# Shaping a Minibinder Against a DinB Family Protein

Our target is a bacterial DinB family protein: MKFFFEYNWKIRNEWFNLLKNVPQDELLKERTGGLGSISKTLFHIIKVEHNWICDLKGMPILDIKFSSSFTGLHSIINFSNELNKDVVEYLSNWNDNYEYKILYLKPENGGDIRCTYAEVLRHLIIHEIHHIGQLSIWVRELGMKPVSSNFIHNGLMKN

Our starting binder has 63 residues: SREEIERRAEALQRAFDDLQDLLEQGDADPARVSRLRRAYIAAGRAVQETGYQPPQGSREGRR

Predicted structure:
């Protein structure tokens, strides 16, 4: 399971590098699908990952909205780097005994959540892959080649 | 004690508010963000030691 997070983060960083070639107004442009823009989608991926990990740790979640403060790519990269430290730390301490541990959440505005810790981790892996796929569509519309999502050639499964 | 729980919960709330305000600026100094985030984590761990459950936010924060 940890290898899938490492794959996702490697791909995320490759996307950050590609997107440095994209003008800021194109990163912010409202588009069909996803969260509406490249910048909003990246912000969303990072925040959702961190907040679910907070839930597994029994910590309060961040209630930060996308705003003009995140319009620059550098601000999104900084946000990713800082929040990722907690996710990396949590996964480094992951124990297979948590596979079936139950997370029970009672959000303040309703919609109680009951799931396993392992379901949360699987959701986060899938959630980022899903949204990264949306970025591929949008950069093709800009005439650019997307980051390759080939898991097999990234070297993470070395013995 | 209840007084210790209340003190730790207040410290967590202050650390959370400080971190969230800084992150909402977007371009804040990474070293300052790291310090506030470590303070937030430490305060959260201190609350967890008491068994008190902090507020869990809205479901939209997970979407």
């Amino acid at each position: 399971m940890k290898f899938f997070f490492e794959y996702n983060w490697k791909i995320r960083n490759e996307w950050f590098n590609l997107l440095k070639n994209v003008p800021q107004d194109e990163l912010l442009k409202e588009r069909t699908g996803g969260l509406g823009s490249i910048s909003k989608t990246l912000f969303h991926i990072i925040k959702v990952e961190h907040n679910w990990i907070c839930d597994l740790k029994g910590m309060p979640i961040l209630d930060i909205k996308f705003s003009s403060s995140f319009t620059g790519l550098h601000s999104i990269i900084n946000f990713s780097n800082e929040l990722n430290k907690d996710v990396v730390e949590y996964l480094s301490n992951w124990n297979d005994n948590y596979e079936y541990k139950i997370l029970y959440l009672k959000p303040e505005n309703g919609g109680d959540i009951r799931c396993t810790y392992a379901e949360v981790l699987r959701h986060l892996i899938i959630h980022e892959i899903h949204h990264i796929g949306q970025l591929s569509i949008w950069v093709r519309e800009l005439g650019m080649k997307p980051v390759s999502s080939n898991f097999i050639h990234n070297g993470l499964m070395k013995n | 004690s209840r007084e210790e729980i209340e003190r730790r919960a207040e410290a967590l709330q202050r650390a959370f508010d400080d971190l969230q305000d800084l992150l909402e600026q977007g371009d804040a100094d990474p070293a300052r963000v790291s310090r506030l985030r470590r303070a937030y984590i430490a305060a959260g761990r201190a609350v967890q030691e008491t068994g008190y459950q902090p507020p869990q936010g809205s479901r939209e924060g997970r979407r």

The site centers on two target loops, around P60 and P107, and their neighboring helices. The binder meets them with two helices and a tail. Both the structures and the verdicts on binding come from computation, not measurement. Each mutant is built on and compared with the template, our best design so far.

## Helix 2 and the tail

Problem: Binder Q48 hydrogen-bonds to the backbone of target K57 and G58, while binder P55 grazes target P60 and E108. Where does Q48->W + P55->R land relative to the template?

Solution: Far below it, in prediction. No reliable pose emerges, so the cause is uncertain, though tryptophan probably cannot reproduce glutamine's bonds.

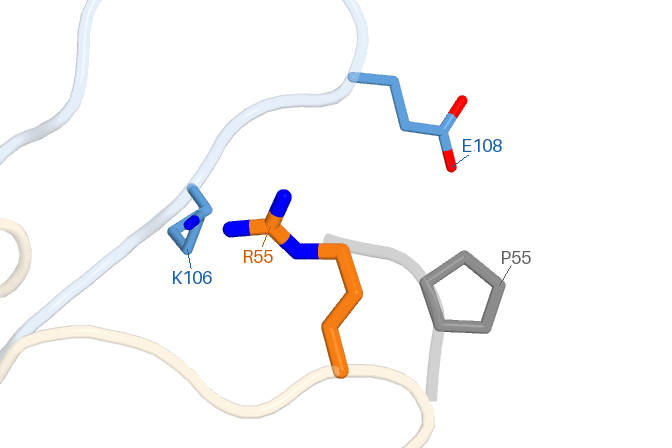
P55->R overlaid on the earlier pose near target K106 and E108, with the old side chain gray, the new orange and the target blue. Only one of the repeated predictions is pictured each time, with dashes for its possible hydrogen bonds; the text goes by what most predictions agree on, which may be fewer bonds.

Problem: Binder Q56 and R59 rest on target L105 and P107 respectively, and bond to nearby backbone. How would binding shift with Q56->S + R59->D?

Solution: It is predicted to weaken, with no dependable pose. Short polar side chains may cover this loop poorly.

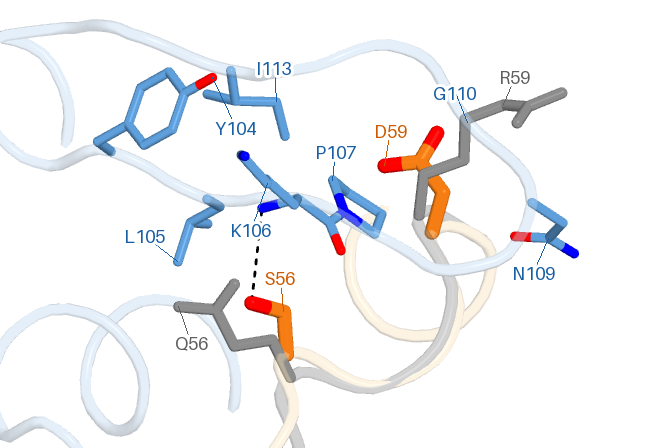
Q56->S + R59->D beside target L105, K106, P107 and N109.

## Helix 1 and the tail

Problem: Binder E24 lies against target I64, and binder S58 skims target I61, P107 and N109. Does E24->N + S58->P improve binding?

Solution: Yes, as computed, and this becomes the template. Binder N24 hydrogen-bonds to the backbone of target D63 and K65, while P58 stays peripheral. An amide can donate bonds that a carboxylate cannot, a plausible reason, although neither replacement is tested alone.

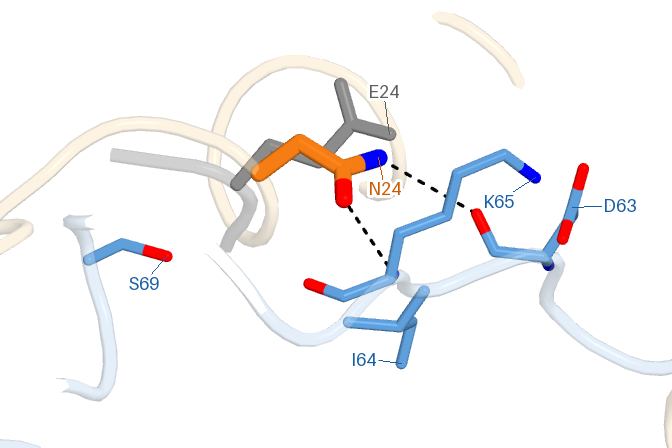
E24->N beside target D63, I64, K65 and S69.

Problem: Binder E60 hydrogen-bonds to target N109. Should we prioritize E60->R?

Solution: No, predicted binding falls. Arginine forms a salt bridge with target D63 but approaches positive K65, and binder positions 59 and 60 both lose bonds to target N109. These costs apparently outweigh the bridge.

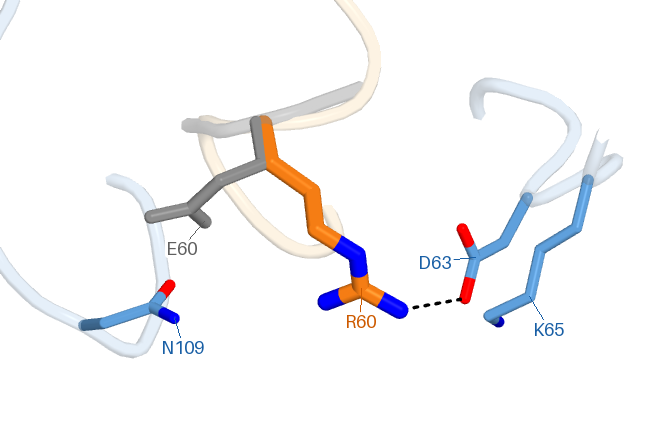
E60->R beside target D63, K65 and N109.

Problem: Binder I41 brushes target M59 and D86, and binder G57 bonds backbone to backbone with target E108. Can anyone tell me whether I41->V + G57->S improves affinity?

Solution: No, modelled affinity drops. Binder V41 remains marginal, while S57 meets target I61 and loses the backbone bond, although binder P55 now rests on target E108. That bond may need glycine's flexibility.

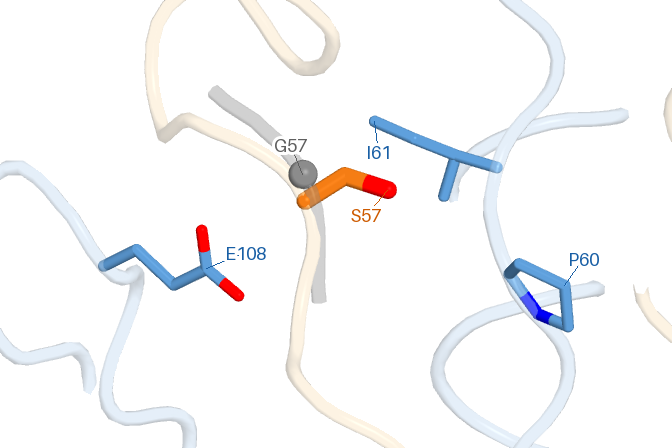
G57->S beside target P60, I61 and E108.

## Both helices and the tail

Problem: Binder S34 grazes target E82 and K85, while binder R59 lies along the target's P107 loop. Where does S34->E + R59->N land?

Solution: Far below the template, by prediction. Without a trustworthy pose, contacts cannot tell us which replacement is responsible.

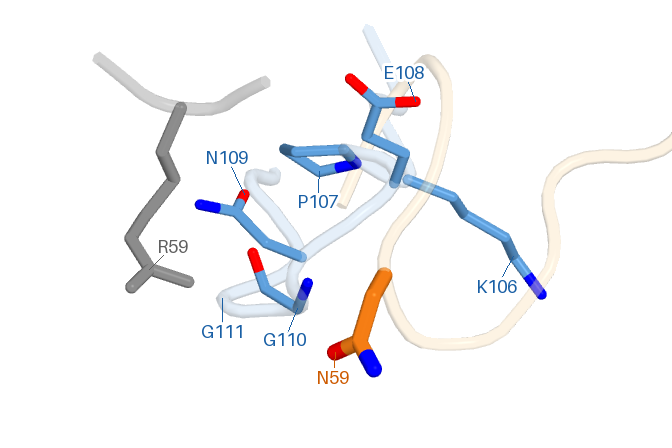
R59->N overlaid on the earlier pose, beside target K106 through G111.

Problem: Binder F16 presses on target P60, I61 and L62. How would binding shift with F16->I?

Solution: It is expected to strengthen greatly, giving a new template. Binder I16 keeps only target P60, binder Q20 gains target L62, and binder Y40 stops packing against target P60. A smaller hydrophobic side chain may let helix 1 settle more comfortably.

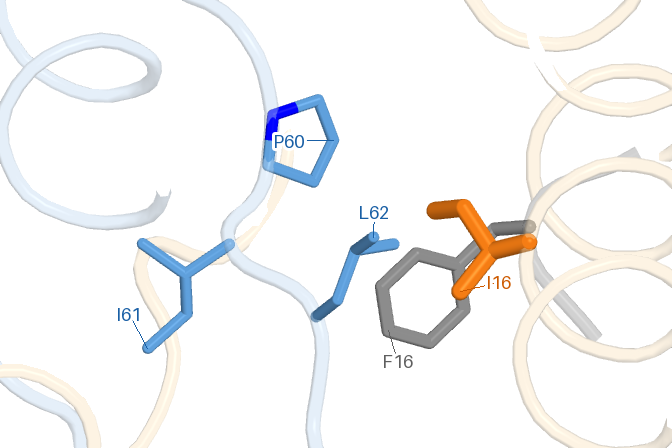
F16->I beside target P60, I61 and L62.

Problem: Binder S34 still scarcely reaches target E82 and K85. Does S34->N improve binding?

Solution: No, the prediction is roughly neutral, and the template stays. Asparagine makes the same faint contacts.

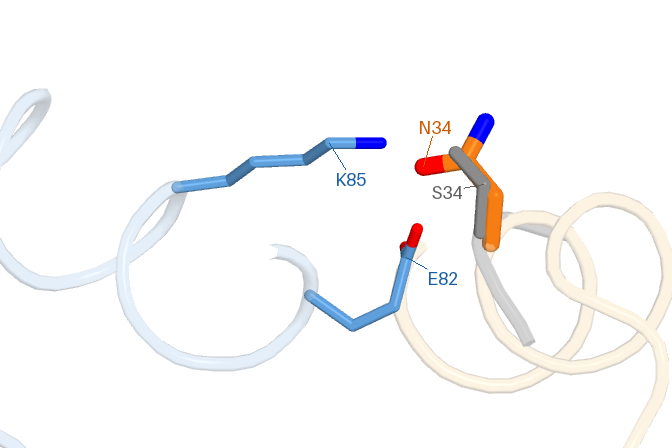
S34->N beside target E82 and K85.

Problem: Binder S34 sits near target K85, and binder R63 skims target H44, K47 and V48. Should we prioritize S34->E + R63->Q?

Solution: Yes, predicted binding rises, and both carry forward. Binder E34 forms a salt bridge with target K85, while Q63 stays peripheral. Binder R37 no longer crowds that lysine and L23 gains target L83, though binder R45 loses its bridge to target E89. Better charge pairing may explain the gain, which also casts suspicion on R59->N in the earlier pair.

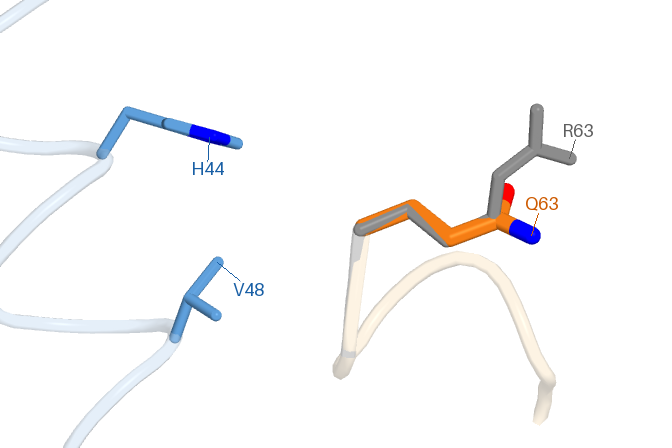
R63->Q beside target H44 and V48.

Problem: Binder L12 and L19 cover target P60 and L62 respectively. Could you tell me whether L12->P + L19->K improves affinity?

Solution: No, computed affinity drops sharply, and no convincing pose remains. Proline may disrupt helix 1, and lysine probably suits the hydrophobic patch poorly.

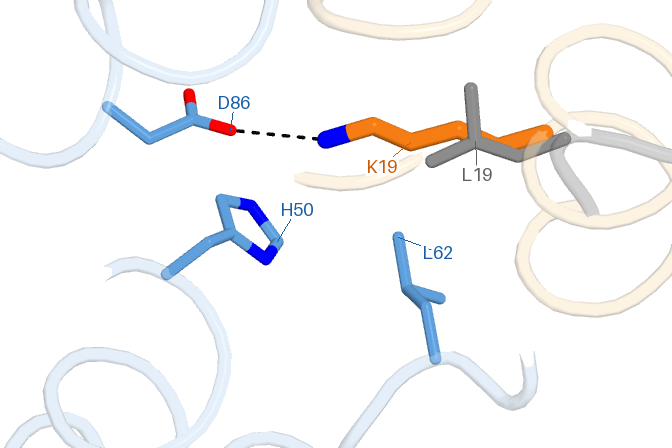
L19->K with target H50, L62 and D86.

Problem: Binder A39 has no lasting target contact. Where does A39->E land?

Solution: On par in prediction, so we keep the template. Glutamate also stays clear of the target, which probably explains the tie, though binder G57 gains a bond to target E108.

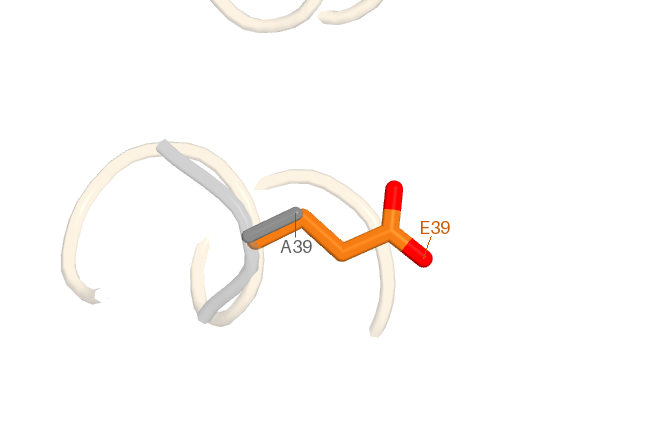
A39->E, with no target residue close enough to draw.

## The turn between the helices, and the tail's tip

Problem: Binder G26 lightly touches target S69, F70 and N78. How would binding shift with G26->A?

Solution: It is predicted to weaken. Alanine makes little contact, while binder L23 loses target L83 and binder N24 loses target I64 and K65. The turn may need a shape that glycine adopts more easily.

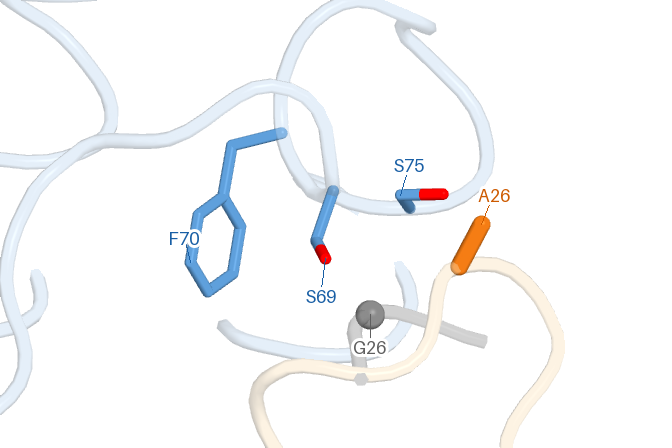
G26->A beside target S69, F70 and S75.

Problem: Binder R62 nestles against target W52, I61 and L105 and forms a salt bridge with D55. Does R62->N improve binding?

Solution: No, modelled binding worsens. Asparagine keeps only target W52. Binder R59 takes over the bridge, but the tail loses bonds to target E108 and G110. This spot seems to need arginine's reach and charge.

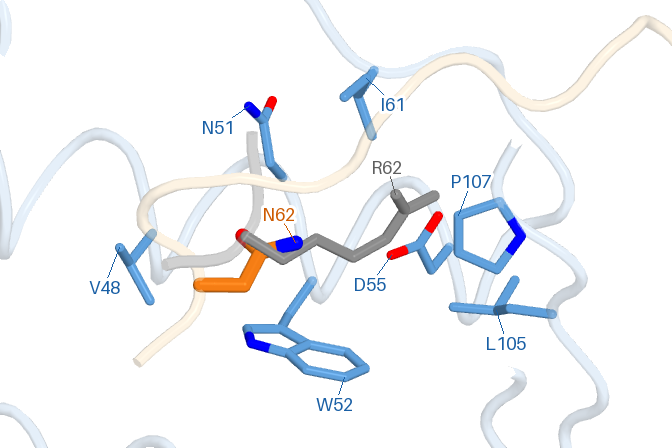
R62->N beside target W52, D55, I61 and L105.

Problem: Binder N24 bonds to the backbone of target D63 and K65, and binder A28's backbone bonds to target N78. Should we prioritize N24->E + A28->P?

Solution: No, predicted binding falls steeply. Those bonds vanish, and binder E24 meets target S67 and S69 instead. Missing hydrogen-bond donors may be why: glutamate's side chain has none, nor does proline's backbone.

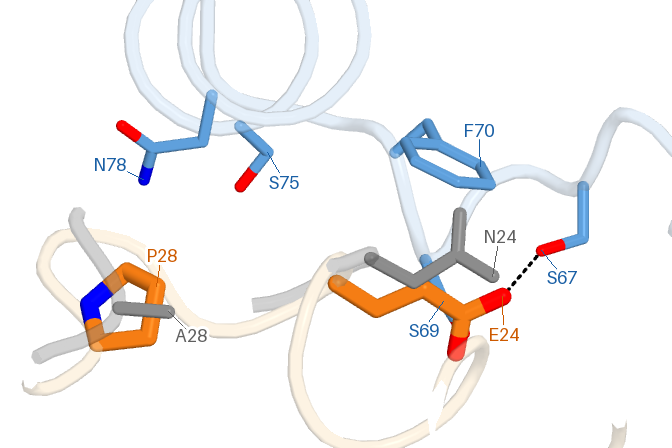
N24->E + A28->P near target S67, S69 and N78, with the old binder overlaid on the new pose.

Problem: Binder P55 rests on target E108, and binder Q63 brushes target H44, K47 and V48. Who can tell me whether P55->R + Q63->F improves affinity?

Solution: Computed affinity holds steady, and the template stays. Binder F63 packs against target W52, I113 and H123, but binder R55 hardly reaches target E108, and binder R59 loses target G110. Gains and losses may cancel.

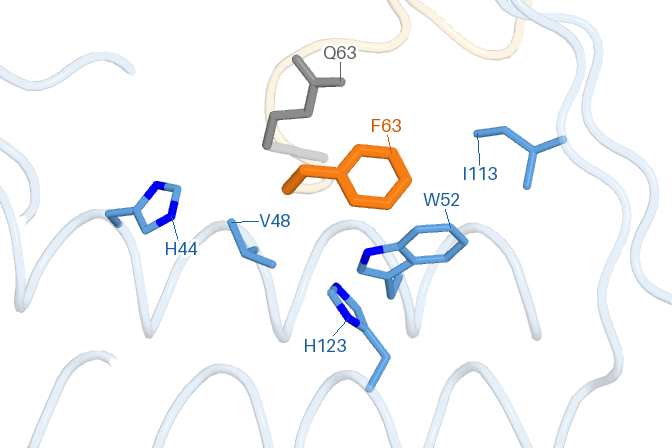
Q63->F beside target H44, W52, I113 and H123.

## The helical faces and the target's loops

Problem: Binder P30 grazes target E82. Where does P30->R land?

Solution: Below the template, as predicted. Arginine gains no salt bridge, and binder E34 now sits near the like charge of target E82. Proline may help set the start of helix 2, but the contacts explain little.

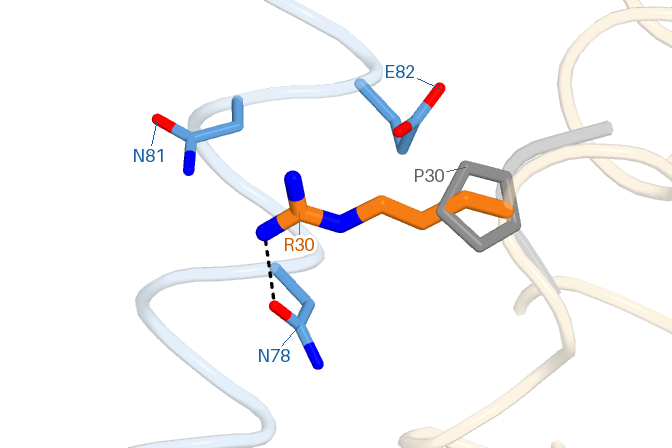
P30->R beside target N78, N81 and E82.

Problem: Binder N24 engages target D63, I64, K65 and S69, while binder I41 skims target M59, D86 and E89. How would binding shift with N24->G + I41->V?

Solution: It is expected to weaken. Glycine keeps only the backbone bond to target S69, and valine just grazes target M59. Losing the amide is a likely cause, though I41->V is never tested alone.

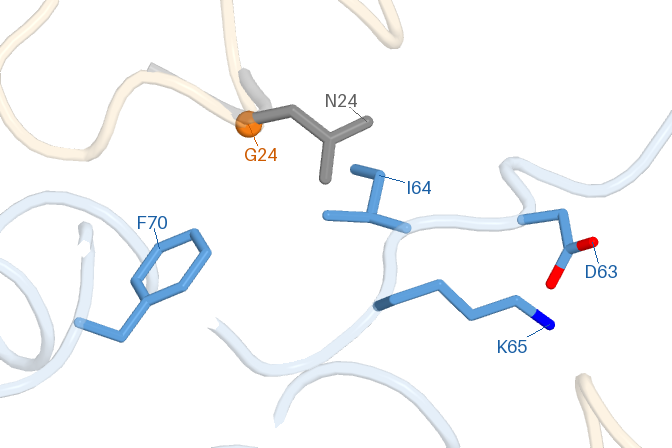
N24->G beside target D63, I64, K65 and F70.

Problem: Binder I16 touches target P60, and binder R59 lies against target P107, G110 and G111. Does I16->V + R59->I improve binding?

Solution: Yes, by prediction, and this becomes the template. Valine retains target P60, while isoleucine packs against target P107 and I113 and keeps the backbone bond to N109. Binder Q56 gains a bond to target Y104. Position 59 may need nonpolar bulk more than charge, which fits the aspartate and asparagine mutants, though none isolates it.

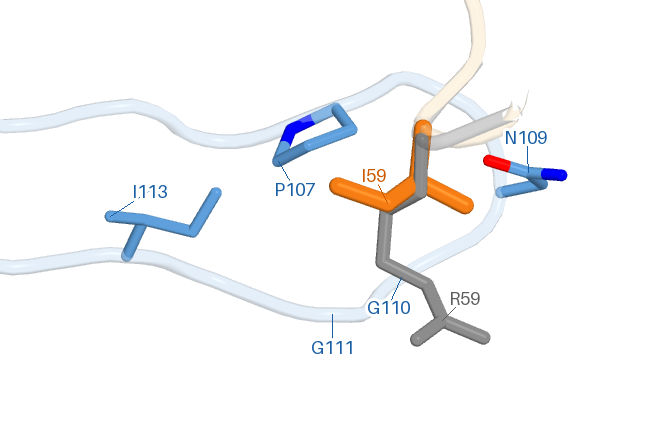
R59->I beside target P107, N109 and I113.

Problem: Binder R37 forms salt bridges with target D86 and E89, and binder Y40 lies on target M59 and L62 while bonding to P60's backbone. Should we prioritize R37->E + Y40->W?

Solution: No, predicted binding falls sharply, with no reliable pose. Glutamate probably repels the acidic pair, and tryptophan adds bulk while lacking tyrosine's hydroxyl.

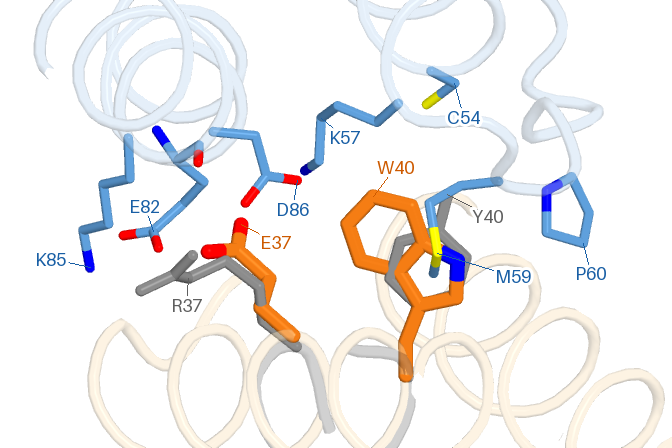
R37->E + Y40->W overlaid on the earlier pose, near target M59, P60 and D86.

## The whole interface

The best design carries F16->V + E24->N + S34->E + S58->P + R59->I + R63->Q. It is predicted to bind far better than the start, with a confidently modelled interface.

Its sequence is: SREEIERRAEALQRAVDDLQDLLNQGDADPARVERLRRAYIAAGRAVQETGYQPPQGPIEGRQ

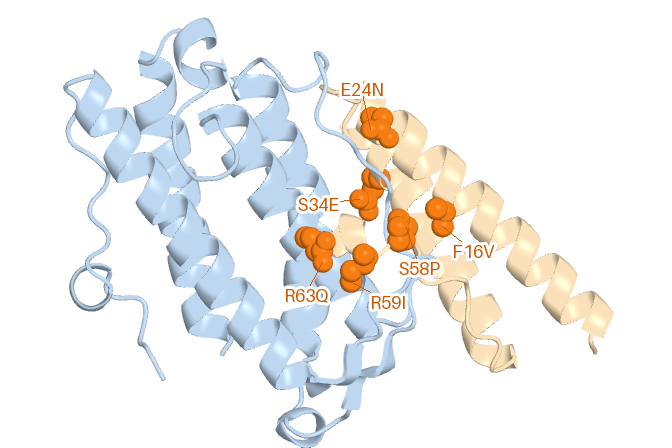
The final complex, with the target pale blue, the binder pale orange and side chains that differ from the start as orange spheres.

What does this target want? On binder helix 1, the predictions favor leucines at 12 and 19 and a compact hydrophobic residue at 16, covering target P60 and L62. Amides at binder 20 and 24 bond to the target's backbone, and glycine suits the turn at 26. On helix 2, the favored design pairs E34 with target K85, pairs R37 with target D86 and E89, and retains binder P30, Y40 and Q48. In the tail, the predictions favor Q56, G57, nonpolar bulk at 59, E60, and an R62 that reaches target W52 and D55.

They argue against proline within helix 1, charge on the hydrophobic patch, short polar residues at binder 59 and like charges facing each other, though much of that evidence comes from paired replacements. They also warn against gaining a new contact at the cost of existing bonds along the target's loops.